# Fitting a nanobody to a helix and a strand edge

How can one binder satisfy both the side chains of a helix and the backbone of a strand? This site on a DUF3343 domain-containing protein from Eubacteriales presents both, with hydrophobic groups scattered among polar and charged ones. Covering it means displacing water, and any polar group that becomes buried needs a new partner.

Target sequence: MRRVMIVCRSQTEALRCARLLQGAGIRGVLRKPPRDKRDNSCAWGVRIQSGDLSEAQRRMSEKNFAPARVYEFDDPDEGGQK

Starting nanobody: QVQLQESGGGLVQAGGSLRLSCAASRSGFDIYIMNWYRQPPGMQRELVATIDHKGKTYYADSVKGRFTISRDRARNTVYLQMNSLKPEDTGVYYCNALFRNRPSGLFDRYWGQGTQVTVSS

Structure prediction before any mutation:
């Protein structure tokens, strides 16, 4: 399953991000990003489904929320569904 | 490194039209989202229009029905057609792009330098 991580500068910022996305109907899960994906040790991420990224970006723009980094990654389990 | 270049701004009378262009300097990158923002004098920058990788569009309520965002994938260019312009549309218009780097998975964001739009009454 393809996912997106919205990397925030702190856990507090990530919680705010998750809440503003929830207000737009987007489910986010708080996760600690790996070291190569964060700019500082306090960074936390909000993980969403990749299909939600366009609406998430629009919502963040509307609320003047600027994340530190955004990246996509694939679910290593490729169990197929047509 | 990607550079975005806006063009098409200028002075126009109320009720007139302008077409802004935003050209990306480098091909081969996957443009995921293109945005137009504007900054009215003395105010914060605001989102005006968005077009995503599937062609879905969004418009701020203040410009709905008057502005149209479109893209030309072959020319790596996004347009903003602005009709029925009003003095409150005056400001610096910025193009903003979210590029997807498929090998790394990163989304990189780039801003243009802005183009001035002035609508006189």
């Amino acid at each position: 399953m393809r996912r997106v991580m919205i990397v925030c500068r702190s856990q507090t910022e990530a919680l705010r991000c998750a809440r503003l996305l929830q207000g737009a109907g987007i489910r986010g899960v708080l996760r600690k990003p790996p070291r190569d994906k964060r700019d500082n040790s306090c960074a936390w991420g909000v993980r969403i489904q990749s299909g939600d990224l366009s609406e998430a970006q629009r919502r963040m723009s509307e609320k003047n929320f600027a994340p530190a980094r955004v990246y996509e990654f694939d679910d290593p389990d490729e169990g197929g569904q047509k | 490194q990607v550079q975005l270049q806006e063009s098409g701004g200028g002075l126009v009378q109320a009720g007139g039209s302008l077409r802004l262009s935003c050209a990306a300097s480098r091909s081969g990158f996957d443009i995921y989202i293109m945005n137009w923002y504007r900054q009215p004098p003395g105010m914060q920058r605001e989102l005006v229009a968005t077009i995503d990788h599937k062609g879905k569009t969004y418009y701020a309520d203040s410009v709905k029905g008057r502005f149209t965002i479109s893209r030309d994938r072959a020319r790596n260019t996004v347009y903003l057609q602005m009709n029925s312009l009003k003095p409150e549309d005056t400001g610096v218009y910025y193009c903003n792009a979210l590029f997807r780097n498929r090998p790394s998975g990163l989304f990189d964001r780039y801003w243009g330098q802005g183009t001035q739009v002035t609508v006189s009454s």

All structures and binding outcomes here come from computation, not measurement. Residues are numbered sequentially along each chain, without an antibody numbering scheme. Mutations are always in the binder, and each mutant is compared with its parent, the best design so far.

## The helix face and the strand edge

What does Y32L do in CDR1?

Prediction: It is predicted to impair binding. Tyrosine and leucine both rest against the target's Leu53, so the contact survives, but the broader aromatic ring may fit this surface better.

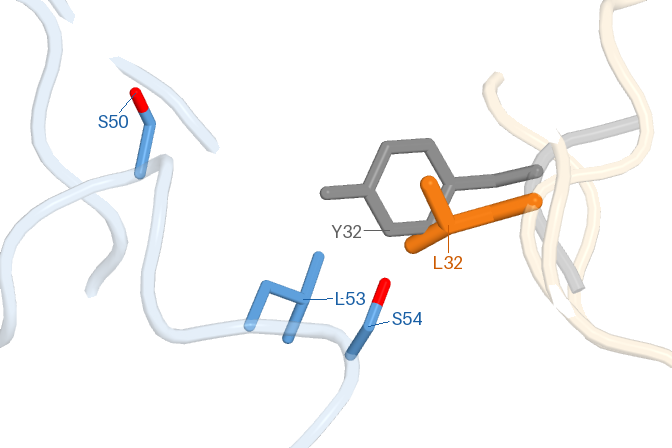
Y32L beside target Ser50, Leu53 and Ser54, with the old side chain gray, the new one orange and target residues blue. Here and below, any dashes link polar atoms that lie close in one sampled model; the discussion ignores those that don't recur across predictions.

What follows when L106E puts a charge into CDR3?

Prediction: Predicted binding is improved, and this mutant becomes the parent. Leucine only grazes target Arg69, Val70 and Tyr71. Glutamate forms salt bridges with target Lys37 and Arg69 and lies against Tyr71, so it probably helps by engaging a basic patch that leucine leaves largely unused. Elsewhere, binder Leu98 meets target Gln57, while binder Ser104 loses a backbone hydrogen bond to Lys37.

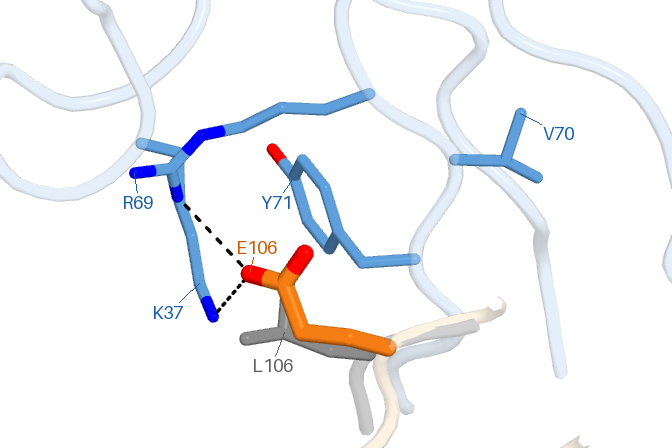
L106E with target Lys37, Arg69, Val70 and Tyr71.

How does N35G, which removes a CDR1 side chain, fare?

Prediction: It scores below the parent. Asparagine only brushes target Ser61, and glycine makes no lasting contact. So small a difference hardly explains the result, though glycine might loosen the nanobody's own structure.

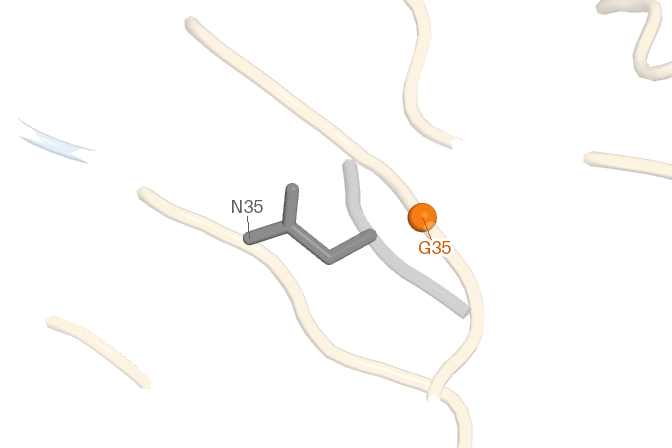
N35G, with the old binder laid onto the new pose and no target residue near enough to draw.

What is the effect of G105L/R109Y in CDR3?

Prediction: The pair is computed to be strongly unfavorable. Leu105 keeps glycine's backbone hydrogen bond with target Glu72 and adds packing there. Tyr109 keeps arginine's hydrogen bond to target Gln57 and also lies against Gln57 and Val70. Binder Ser104 regains its bond, while Leu98 loses its contact. These changes do not explain so large a setback. The loop may need glycine's backbone freedom, but neither mutation is isolated.

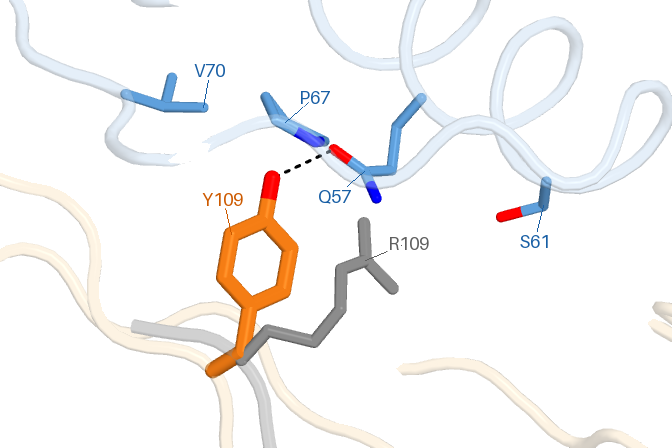
R109Y with target Gln57, Ser61, Pro67 and Val70.

Does R100H, also in CDR3, make a difference?

Prediction: Predicted binding is essentially unchanged, and the parent stays. A salt bridge with target Glu72 becomes a hydrogen bond, suggesting that a polar partner can serve here without a full charge.

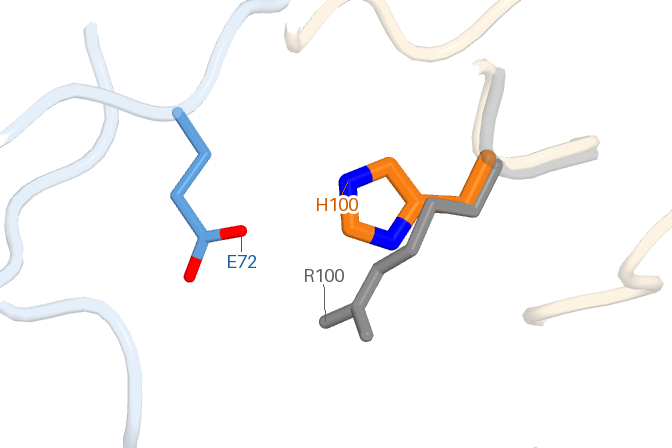
R100H with target Glu72.

What happens when L98F/G105L enlarges two CDR3 residues?

Prediction: The mutant is inferior by the score. Phe98 touches target Gln57 as leucine does, and Leu105 again adds packing to the backbone bond with target Glu72. Binder Arg109, however, loses its hydrogen bond to Gln57, perhaps displaced by the added bulk.

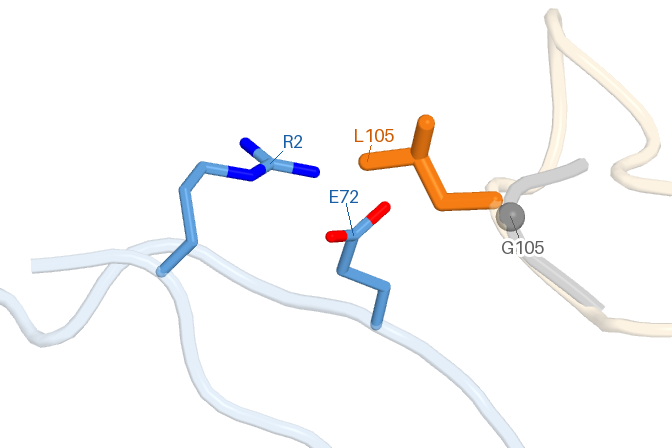
G105L with target Arg2 and Glu72.

## CDR2 and its neighbors along the helix

How does Y58D/G105W/E106I, spanning CDR2 and CDR3, compare?

Prediction: It scores far below the parent. Asp58 retains tyrosine's packing with target Arg58 and adds a salt bridge, while Trp105 keeps the backbone bond and leans on target Glu72. Ile106 touches target Lys37, Arg69 and Tyr71 but forfeits glutamate's salt bridges. Other contacts shift too, with binder Tyr37 losing its hydrogen bond to target Ser61. Lost charge pairing and the replacement of glycine are both plausible costs.

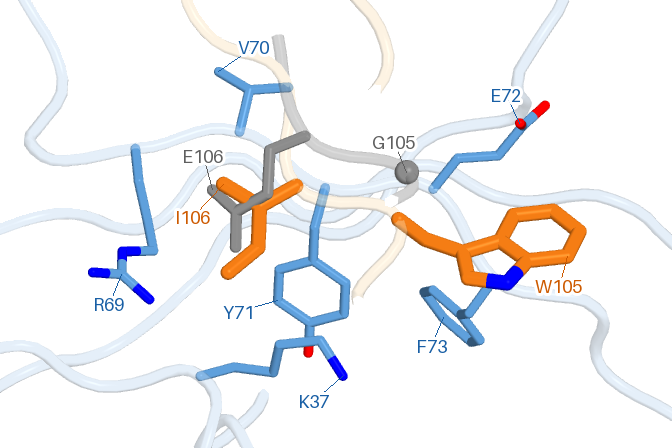
E106I and G105W with target Lys37, Arg69, Val70, Tyr71, Glu72 and Phe73.

What comes of Y58F/R100W?

Prediction: Predicted binding is reduced. Phe58 still lies against target Arg58, but Trp100 trades a salt bridge with target Glu72 for simple packing. That carboxylate may prefer a polar partner such as arginine or histidine, although the missing tyrosine hydroxyl could also matter.

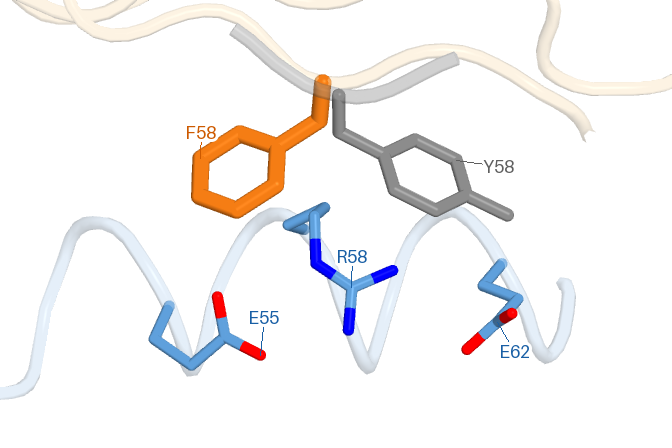
Y58F with target Glu55, Arg58 and Glu62.

Where does D52Y/R109N stand?

Prediction: It is predicted to impair binding severely. In the parent, Asp52 sits against target Ser54 and Arg109 hydrogen-bonds to target Gln57. The mutant cannot be placed reliably on the target, so its contacts are unknown, and crowding by the new tyrosine is only a guess.

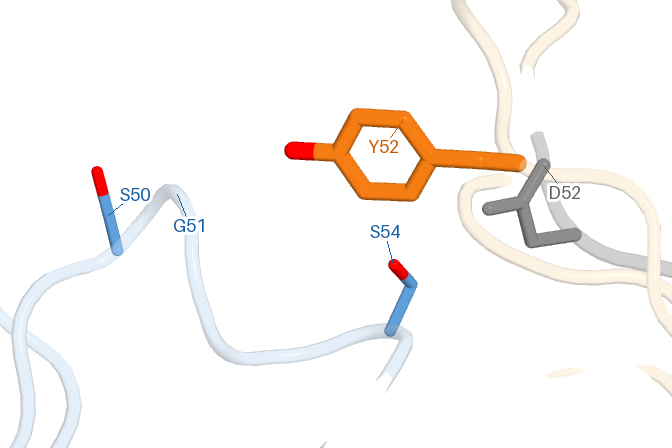
D52Y with target Ser50, Gly51 and Ser54.

What do the two rings of L98F/R109Y do?

Prediction: They are computed to be unfavorable. Phe98 reaches target Val70 as well as Gln57, and binder Tyr37 gains packing with target Ser61. Tyr109, though, loses arginine's hydrogen bond and finds no stable contact. The rings may compete for the same surface.

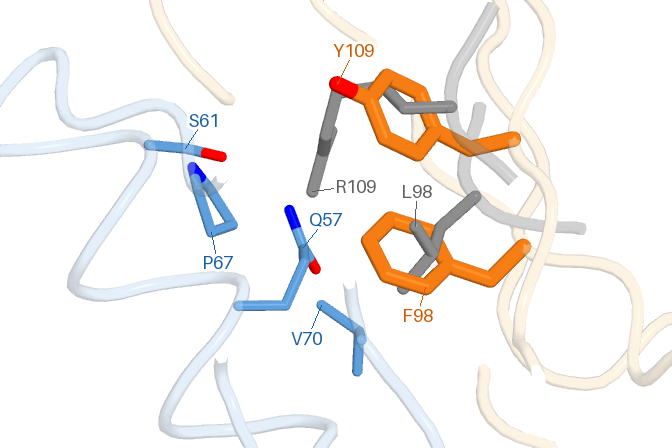
L98F and R109Y with target Gln57, Ser61, Pro67 and Val70.

How does the flexible side chain of Y32M compare with the ring?

Prediction: It is inferior by the score. Methionine fails to hold tyrosine's contact with target Leu53, although binder Ser104 recovers its backbone bond to target Lys37. Together with Y32L, this suggests that hydrophobicity alone cannot replace tyrosine here.

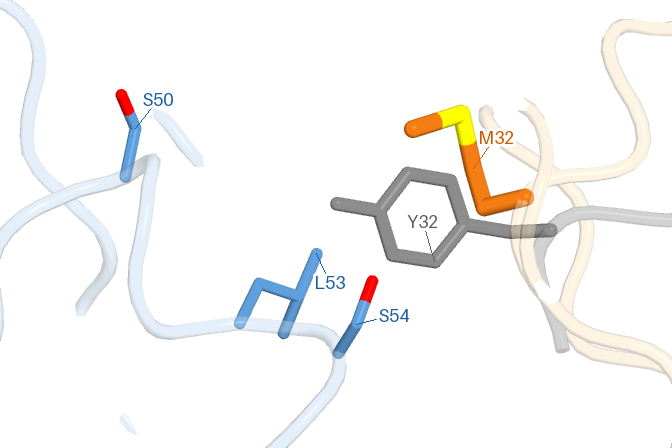
Y32M with target Ser50, Leu53 and Ser54.

## The surface between helix and strand

What results from N35L/F107Y/R109Y?

Prediction: This mutant scores above the parent and replaces it. Leu35, like asparagine, only skims target Ser61. Tyr107 preserves the backbone bond with target Val70 and the packing with Leu53, Val70 and Glu72, giving up Tyr71 but adding a hydrogen bond to Glu72. Tyr109 retains the hydrogen bond to target Gln57 and gains packing against it and Val70.

Elsewhere, binder Tyr32 bonds to the backbone of target Ser54 and binder Tyr37 settles against Ser61, while binder Ile33 and Glu106 lose packing with Ser54 and Tyr71, respectively. Rings that also hydrogen-bond plausibly suit this mixed surface, but no single mutation can take the credit. R109Y also appears in two losing mutants, so its company seems to matter.

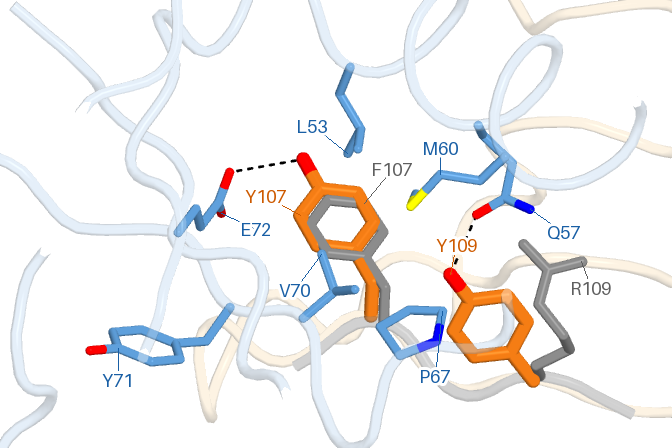
F107Y and R109Y with target Leu53, Gln57, Met60, Pro67, Val70, Tyr71 and Glu72.

How does L98F/G105L/D108T behave in this background?

Prediction: Predicted binding is reduced. Phe98 extends from target Gln57 to Leu53 and Val70, while binder Tyr109 loses Val70, again suggesting competition. Leu105 keeps its backbone bond and adds packing with target Glu72. Neither aspartate nor threonine at 108 holds a steady contact.

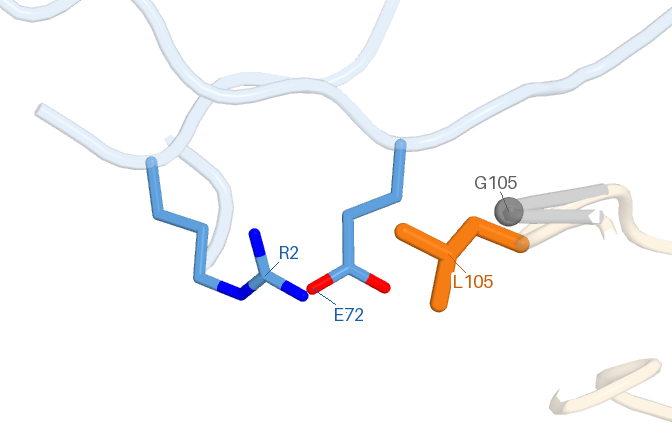
G105L near target Arg2 and Glu72.

What if Y32A/T50A/Y58T shortens three side chains in CDR1 and CDR2?

Prediction: The mutant is far inferior by the score. The parent's Tyr32 covers target Leu53 and Ser54 and bonds to the Ser54 backbone. Its Tyr58 rests on target Arg58, which its Thr50 only grazes. No dependable pose emerges for the mutant, possibly because losing both rings leaves too little hold on the helix.

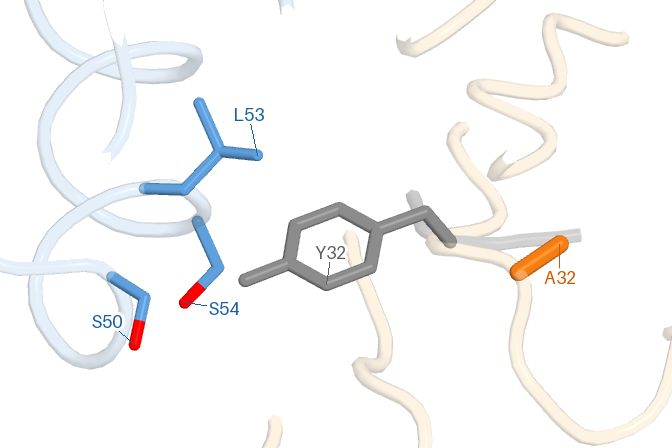
Y32A with target Ser50, Leu53 and Ser54.

What does E106W/Y109W do to the interface?

Prediction: It is predicted to improve binding, and both mutations are kept. Trp106 gives up the salt bridges and spreads over target Lys37, Arg69, Val70 and Tyr71. Trp109 keeps tyrosine's contacts with target Gln57 and Val70 and extends to Pro67 and Arg69. Binder Leu98 leaves Gln57, while binder Asp108 gains a salt bridge with Arg69. Lysine and arginine have long hydrocarbon stems that rings can cover, so broader packing and the replacement salt bridge may together outweigh the losses.

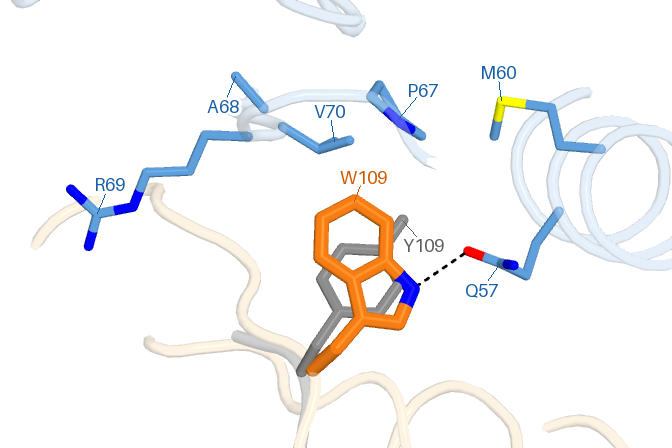
Y109W with target Gln57, Met60, Pro67, Ala68, Arg69 and Val70.

Does moving a side-chain branch with L35I matter?

Prediction: The mutant scores about level with the parent and is not kept. Leucine lightly touches target Gln57 and Ser61, whereas isoleucine sits against Gln57, a contact that apparently adds little.

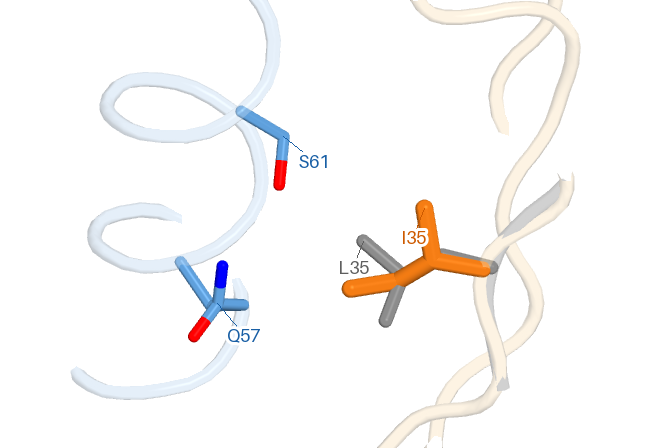
L35I with target Gln57 and Ser61.

## The whole interface

The best design carries N35L/L106W/F107Y/R109W relative to the start. It scores far above the starting nanobody, and its interface is predicted with confidence.

Final sequence: QVQLQESGGGLVQAGGSLRLSCAASRSGFDIYIMLWYRQPPGMQRELVATIDHKGKTYYADSVKGRFTISRDRARNTVYLQMNSLKPEDTGVYYCNALFRNRPSGWYDWYWGQGTQVTVSS

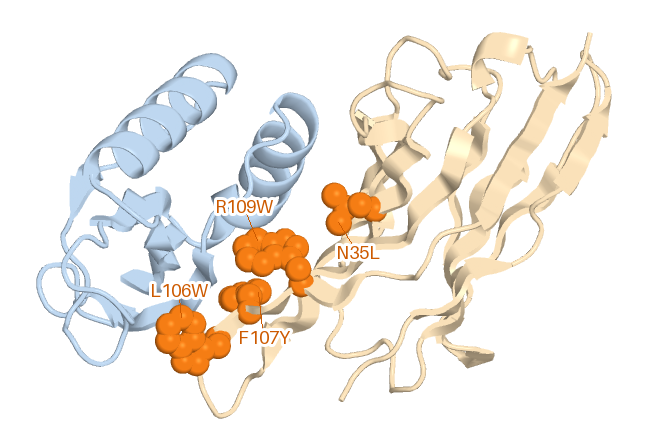
The final complex, with the target pale blue, the binder pale orange and side chains that differ from the start as orange spheres.

Along the strand, the predictions favor a CDR3 whose Gly105 and Tyr107 pair backbone to backbone with target Glu72 and Val70. They favor aromatics at binder positions 106, 107 and 109, with the latter two also hydrogen-bonding to target Glu72 and Gln57, although these gains appear only in combinations. Target charges still have partners: Arg69 pairs with binder Asp108, and Glu72 accepts arginine or histidine at binder position 100.

Along the helix, the favored binder keeps Tyr32 on target Leu53 and Ser54, the small Asp52 beside Ser54, Tyr58 on Arg58, and framework Tyr37 bonded to Ser61. Leucine and isoleucine serve about equally at binder position 35.

The predictions disfavor aliphatic replacements for binder Tyr32 and glycine at 35. Every mutant that enlarges Gly105, introduces Phe98, or replaces Asp52 or Tyr58 also scores lower, though none of those changes is tested alone. Added bulk appears most useful where it covers fresh target surface without displacing a neighbor's hydrogen bond or constraining the loop.